An antibody Fv against the ribosomal processing protease Prp

A binder for this site on Prp, a cysteine protease from Bacillota, faces a mixed surface. Greasy helix and strand side chains lie beside acidic loops, and burying a charge or backbone polar group costs energy unless a partner replaces the displaced water.

Target sequence: MIEIILYKRVAGNVGFCVSGHAGFEETGKDIVCASVSVLAINTVNAIKSFTDDRFSLQYDEDGKIDMMMKATLSPTSQVLLDTFELGMTSIYEEYGHDYINIKIEEV

Starting Fv: VH: EVQLVESGGGLVQPGGSLRLSCAASGFTFSDYYMSWVRQAPGKGLEWVSLIFSGSSTYYADSVKGRFIISRDNSKNTLYLQMNSLRAEDTAVYYCARFTIAIGFPVWGQGTTVTVSS VL: DIQLTQSPSFLSASVGDRVTITCRASQGLLFPLAWYQQKPGKAPKLLIYGDDMLRSGVPSRFSGSGSGTEFKLTISSLQPEDFATYYCQQQYGFGSYTFGQGTRLEIK

This is the structural model for those sequences.
Amino acid sequence: MIEIILYKRVAGNVGFCVSGHAGFEETGKDIVCASVSVLAINTVNAIKSFTDDRFSLQYDEDGKIDMMMKATLSPTSQVLLDTFELGMTSIYEEYGHDYINIKIEEV
Amino acid sequence: EVQLVESGGGLVQPGGSLRLSCAASGFTFSDYYMSWVRQAPGKGLEWVSLIFSGSSTYYADSVKGRFIISRDNSKNTLYLQMNSLRAEDTAVYYCARFTIAIGFPVWGQGTTVTVSS
Amino acid sequence: DIQLTQSPSFLSASVGDRVTITCRASQGLLFPLAWYQQKPGKAPKLLIYGDDMLRSGVPSRFSGSGSGTEFKLTISSLQPEDFATYYCQQQYGFGSYTFGQGTRLEIK
């Protein structure tokens, strides 16, 4: 099961955590973990490249990616995190609850 | 303890074939992407092939059409079928566990393949 | 394909020196950079991943820095066990994985 946590405050998305494994053995589905990871990495890179916003970031050897914005977000970071949520929701709609779980955590 | 142990290396003539195996233990093998990385004598590291948790596969251009990566998740084993071997395929072949954003955190000790007449 | 070029290819240094190894990518890459250490007759060992994240158990004298097309591995105070060959590695898509050519670090 791929676990996706969207960290939210009143004003919206402030970060995410992607973790877990889906032991997909079917050709064409074994790329889903990679797709989630790539979208997470791209969101982090975009925030680094296009903003001066501060955040915490942890990668681990099992493929967990955990990111949380610090303090007030720029409008650019807000759009980038909303774009990440859009991507995760789209993958979830295609593959369903058998492979992916998305939950929201108020922080 | 997480371990990867390669076997099946040896001496083979040009044009010959050889099959490498990598036995995995200490982790849920089916959850991870697996790779072969090689190193020719006195040379640097060269990525060879990657297989996803199922059967999605990727190859370096230098081995495409000659090498076949596969896995048997029920046996926790990774394979590399090497066909039409050439002198430039002479190397130590490492089995490695792959994680996106990390690279290769886990390596075997390697098995040596020598292609010469 | 993406080319990773390390400089220098060979470095002679003394215990206690600060050393820096540079890795340059031929273009900006999506995936983070990793650094490996390899001693003769041994498998490579991951040191740094995610551009600048130190792997657990790796001494704090090692650090990674850089972004875009230029990345550096720094050893702040060289120790005898640090004499080895160092490789950078990066991924471009799912079918292109590239190592730098290596930097051999030897005792002066």

All structures and changes in binding described here came from a computer model's assessment of predicted interfaces, not from measurement. Numbering is sequential along each chain. Antibody residues are marked VH or VL, and unmarked residues are the target's. Each variant was built on and compared with the best design so far, called the reference.

The first variant combined VH T99G with VL F31W. VH Thr99, in CDR-H3, had hydrogen-bonded to the Glu61 backbone, while VL Phe31, in CDR-L1, lay against Val38 and Ile41. The modelled interface deteriorated sharply, and no reliable pose emerged. Glycine cannot make that side-chain bond and tryptophan may have crowded the helix, but their effects could not be separated.

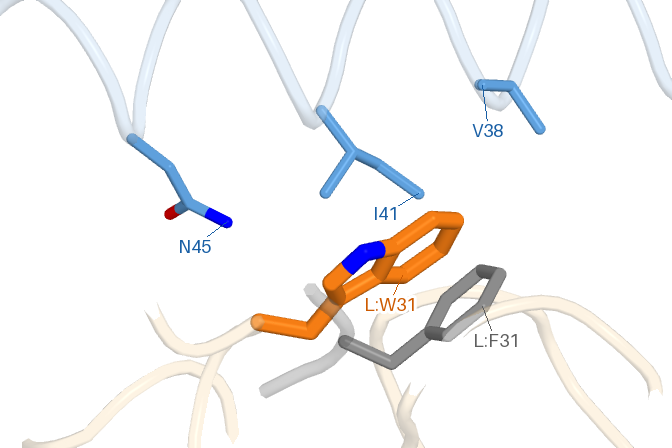
VL F31W near Val38, Ile41 and Asn45, with the old side chain gray, the new one orange and target residues blue. Here and below, any dashes link polar atoms that lie close in one sampled model; the discussion ignores those that don't recur across predictions.

VL L30G and P32N both altered CDR-L1. VL Leu30 had touched Asn42 and bonded through its backbone to Asn45, and VL Pro32 had rested on Ile41 and Tyr59. A large deterioration followed, leaving the model unsure where the Fv sat. The pair probably removed nonpolar surface and loosened the loop.

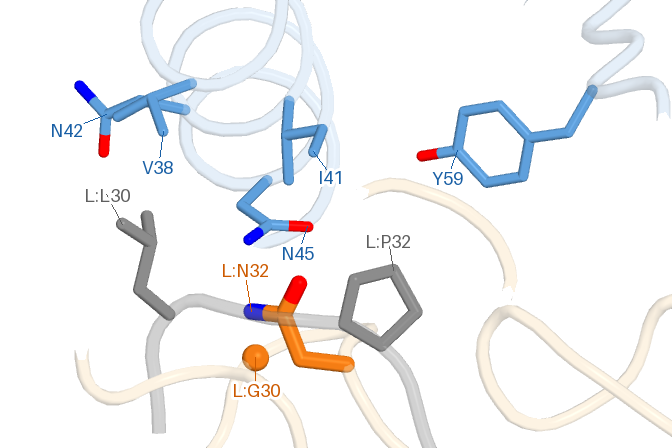
VL L30G and P32N, overlaid on the earlier pose, near Ile41, Asn42, Asn45 and Tyr59.

VH I102N replaced a CDR-H3 isoleucine that lay across Tyr59, Asp60 and Glu61. This substitution alone made the modelled interface much worse, with no dependable placement. Even beside acidic residues, nonpolar packing seemed to matter, since aromatic rings and the carbon stems of carboxylates offer surface for it.

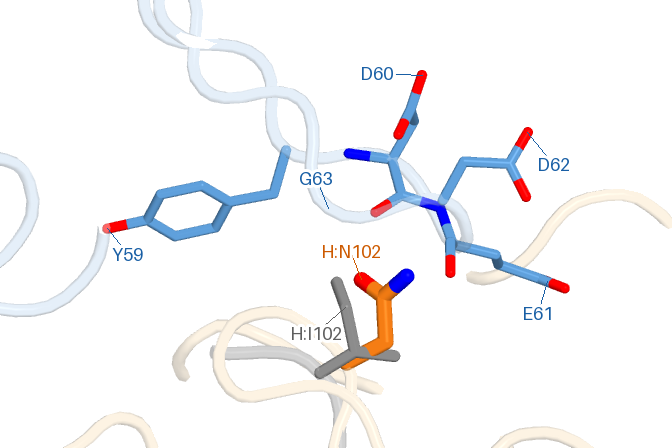
VH I102N, overlaid on the earlier pose, beside Tyr59, Asp60 and Glu61.

In CDR-H2, VH S53T was paired with S56G. VH Ser53 had hydrogen-bonded to the Phe24 backbone, and VH Ser56 had held Asp30 through both backbone and side chain. The modelled interface deteriorated greatly, and its geometry became uncertain. Losing a hydroxyl beside Asp30 was one plausible cause, and branching at VH 53 another.

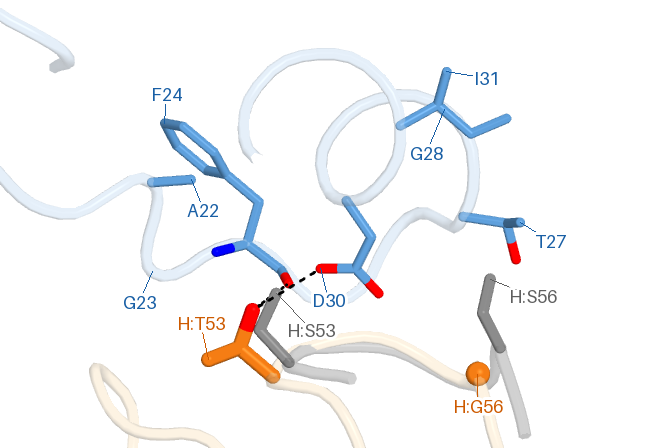
VH S53T and S56G near Phe24, Thr27 and Asp30.

VH S53N and S55G changed the same loop. Besides the bond from VH Ser53 to Phe24, these touched VH Ser55, which had bonded to Thr27 and, by its backbone, to Asp30. The modelled interface improved, and this variant became the reference. VH Asn53 only grazed Ala22 and Asp30, VH Gly55 kept the backbone bond, and VH Gly54 gained one to Thr27. Glycine may have let the turn settle against the target, although neither substitution was tested alone.

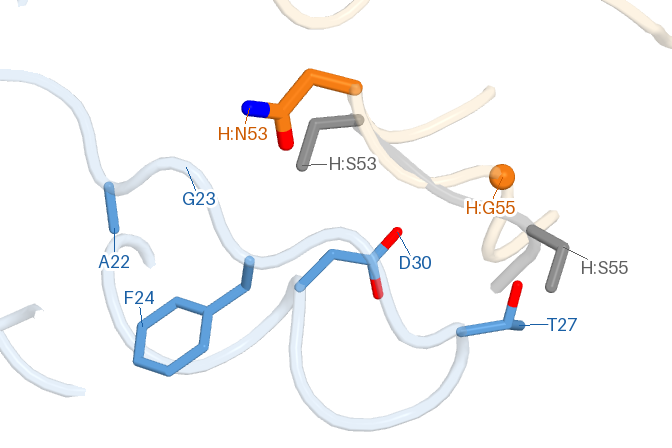
VH S53N and S55G near Ala22, Phe24, Thr27 and Asp30.

Next, VH S56T was combined with VH I102N. The serine had bonded to Asp30 and the Gly28 backbone, and the isoleucine had covered Tyr59 through Glu61. The result was a steep deterioration. VH Thr56 kept the serine's bonds, whereas VH Asn102 left Tyr59 and bonded to the backbone of Asp60 and Gly63. Nearby, VH Thr99 and VH Pro105 lost contacts with Glu61. Given its earlier result alone, I102N was the likelier cause, with new hydrogen bonds apparently a poor exchange for packing.

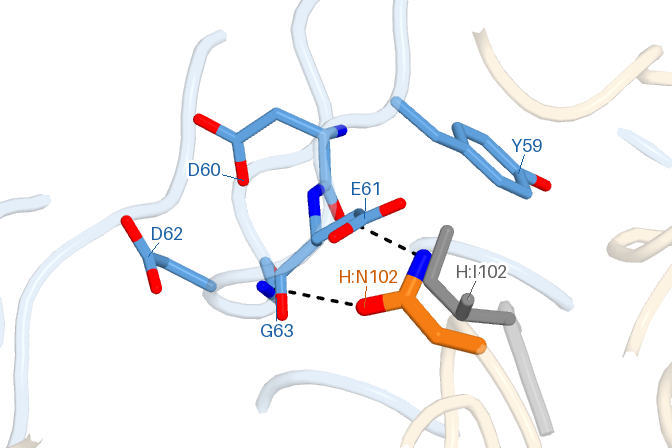
VH I102N beside Tyr59, Asp60, Glu61 and Gly63.

VH D31Q and N53R lengthened two side chains. VH Asp31, in CDR-H1, had packed against His21 and bonded to it through its backbone, while VH Asn53 had only brushed the target. The modelled interface fell far below the reference. VH Gln31 still bonded to His21 and VH Arg53 reached Cys33, but VH Tyr32 lost His21 and VH Tyr33 lost packing on Ala34. The added length may have displaced CDR-H1.

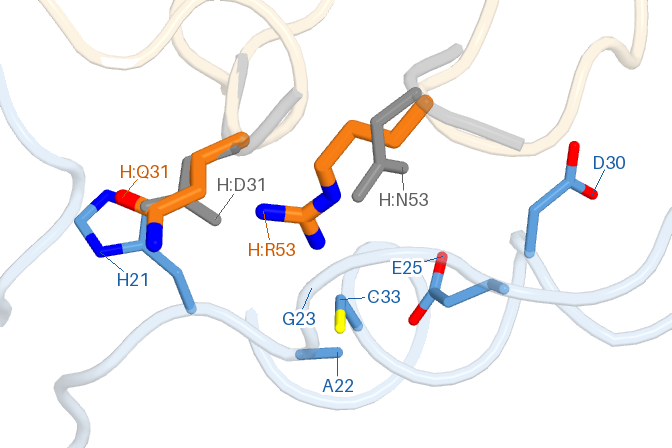
VH D31Q and N53R near His21, Asp30 and Cys33.

Another variant joined VH Y32S to VH S56T. VH Tyr32 had leaned on His21 and hydrogen-bonded to Asp62, and VH Ser56 had engaged Gly28 and Asp30. Here the modelled interface improved, and both substitutions were carried forward. VH Ser32 made no lasting contact, VH Thr56 kept the Asp30 bonds, and VH Arg97 formed a salt bridge with Asp62. Removing the ring perhaps admitted the arginine, offsetting contacts lost by VH Asp31 and VH Tyr33, but neither substitution could be credited individually.

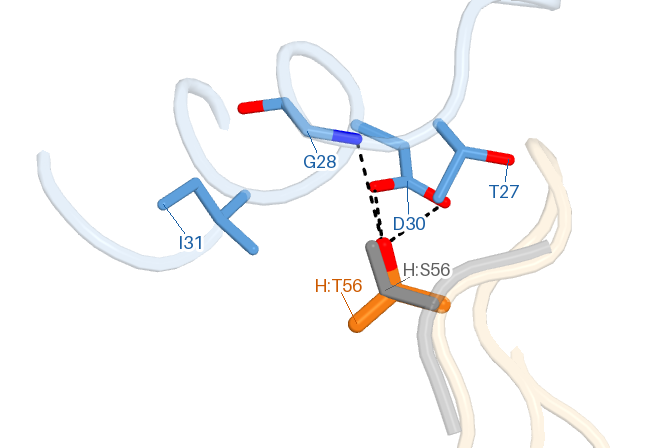
VH S56T beside Thr27, Gly28 and Asp30.

VH N53H came with VH A101L. The asparagine had lightly touched Ala22, Phe24 and Asp30, and the CDR-H3 alanine had sat against Ile41 and Tyr59. Together they caused a large deterioration. VH His53 packed on Asp30 and VH Leu101 additionally reached Ile65, yet the salt bridge to Asp62 disappeared, as did packing by VH Pro105 and VL Leu30. Extra bulk at either position may have shifted the Fv.

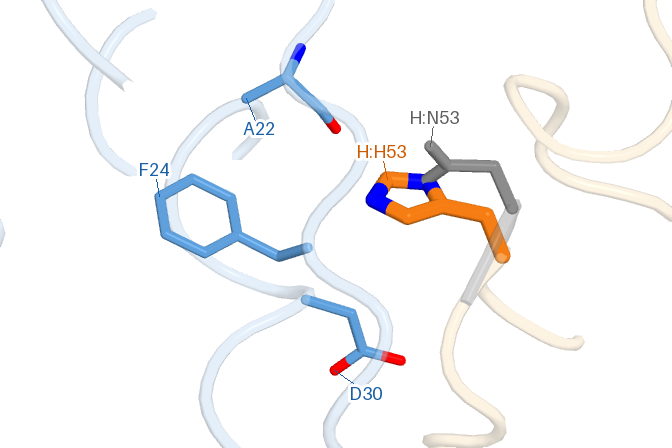
VH N53H near Ala22, Phe24 and Asp30.

VH T99V was tried with VL G93F. The threonine had both bonded to and packed against Glu61, while the CDR-L3 glycine had no regular target contact. The modelled interface deteriorated markedly. VH Val99 retained the packing but had no hydroxyl for the bond. VL Phe93 took over Ala34 and Val38 from VL Phe94, and VL Leu30 lost Asn42, so the new ring seemed merely to displace existing contacts.

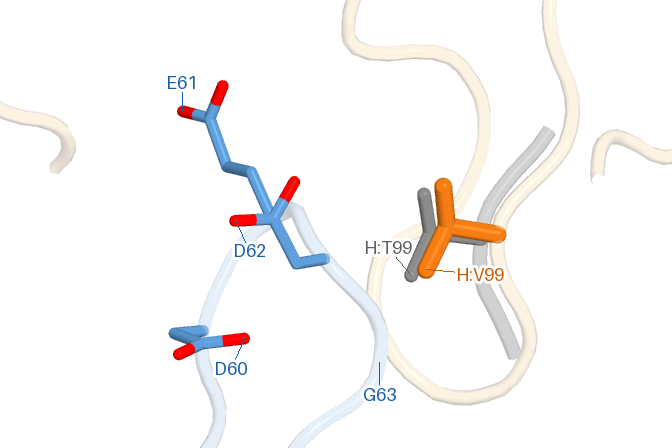
VH T99V beside Asp60, Glu61 and Asp62.

VL Y97F removed the hydroxyl from a CDR-L3 tyrosine that made no steady contact with Prp. The modelled interface improved, giving a new reference. VL Phe97 did not engage the target either, so the contacts did not explain the gain. An effect on packing within the Fv was possible.

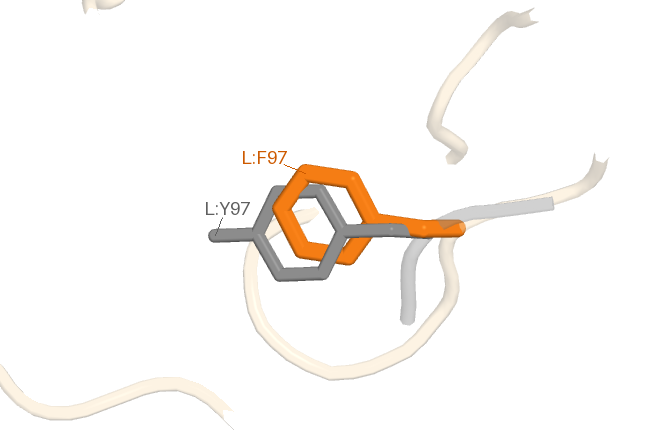
VL Y97F, with no target residue close enough to draw.

VL G93F was then made alone, again replacing a glycine that stood clear of the target. The modelled interface deteriorated. This time the ring found no stable partner on Prp, and VL Leu30 lost Ile41 and Asn42. Bulk here apparently disturbed the neighbouring CDR-L1.

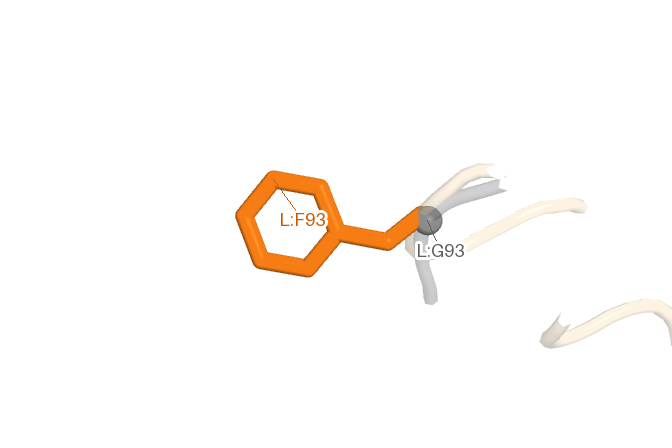
VL G93F, with no target residue within drawing range.

VH I100M exchanged a CDR-H3 isoleucine resting on Ala34 and Ser37. The modelled interface was essentially unchanged, and the reference stayed. Methionine touched the same residues, suggesting that this spot accepted nonpolar side chains of similar size but different shape.

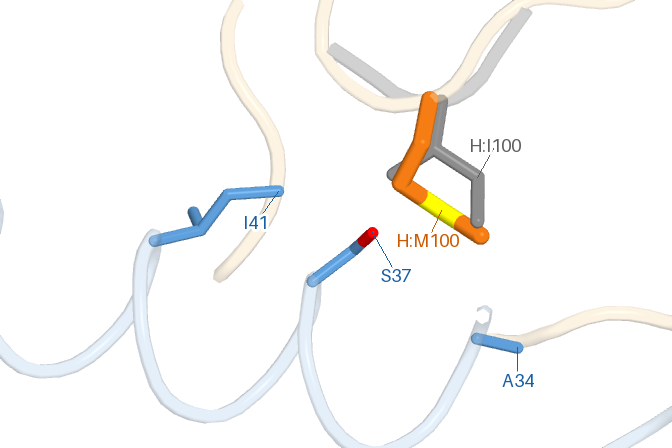
VH I100M near Ala34, Ser37 and Ile41.

VH Y33Q and VL Y49M replaced two tyrosines. VH Tyr33 had by now only skimmed Asp30, Cys33 and Ala34, while the framework residue VL Tyr49 had packed on Tyr59 and bonded to its backbone. The deterioration was large. VH Gln33 had no persistent contact, VL Met49 scarcely reached Tyr59, and VH Arg97 lost a bond to the Glu61 backbone. VL Tyr49 had offered more direct contact, making it the likelier loss, though this was not isolated.

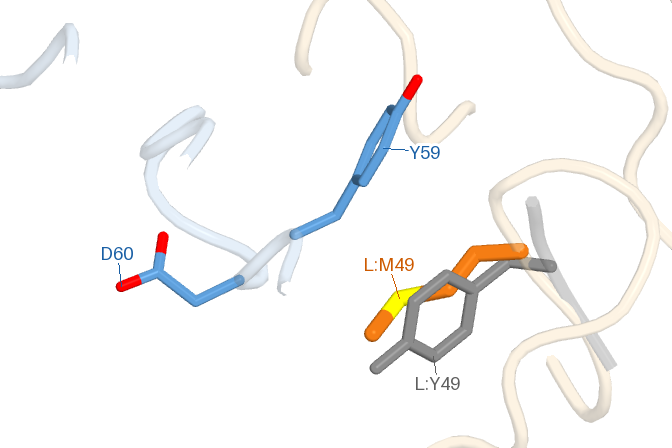
VL Y49M beside Tyr59 and Asp60.

VL M53L was combined with VL G93F. The CDR-L2 methionine had spanned Leu57 and Tyr59, and the glycine had no steady partner. The modelled interface deteriorated severely. VL Leu53 reached only Tyr59, while VL Phe93 stayed off the target and VL Leu30 again lost Ile41 and Asn42. Because G93F alone had cost less, leucine's shorter reach probably added to the damage.

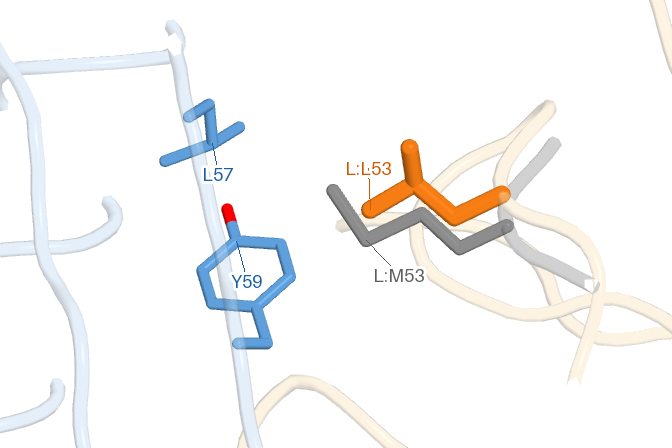
VL M53L beside Leu57 and Tyr59.

The best design overall was therefore the reference carrying VH Y32S, S53N, S55G and S56T with VL Y97F. Its modelled interface was confidently placed and greatly improved over the start.

Final Fv: VH: EVQLVESGGGLVQPGGSLRLSCAASGFTFSDSYMSWVRQAPGKGLEWVSLIFNGGTTYYADSVKGRFIISRDNSKNTLYLQMNSLRAEDTAVYYCARFTIAIGFPVWGQGTTVTVSS VL: DIQLTQSPSFLSASVGDRVTITCRASQGLLFPLAWYQQKPGKAPKLLIYGDDMLRSGVPSRFSGSGSGTEFKLTISSLQPEDFATYYCQQQYGFGSFTFGQGTRLEIK

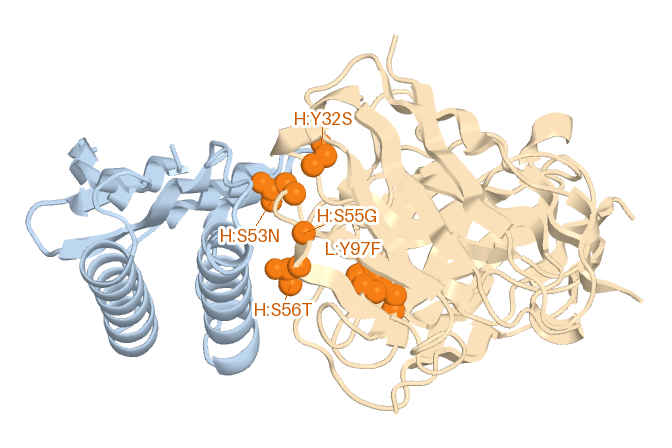
The final complex, with Prp pale blue, the Fv pale orange and side chains that differ from the start as orange spheres.

Taken together, the predictions favored nonpolar cover on the target's helix and strand. VH Phe52, VH Ile100, VL Phe94, VL Phe31 and VL Leu30 lined the helix from Ile31 to Asn42, with methionine also tolerated at VH 100. Tyr59 was best served by small VH Ala101, hydrophobic VH Ile102, the ring and hydroxyl of VL Tyr49, and the long VL Met53.

At the polar edges, the predictions favored a compact CDR-H2, with VH Asn53 bonding to the Phe24 backbone, glycines at VH 54 and 55, and a hydroxyl at VH 56 for Asp30. Glu61 and Asp62 were met by VL Arg55, VH Arg97 and the hydroxyl of VH Thr99, with a small residue at VH 32. Away from the target, phenylalanine was preferred to tyrosine at VL 97.

The clearest things to avoid were asparagine at VH 102 and phenylalanine at VL 93. On evidence from paired substitutions only, the predictions also disfavored bulk at VH 53 or 101, reshaping CDR-L1, and removing the hydroxyls that bonded to Asp30 and to the backbone of Tyr59 and Glu61.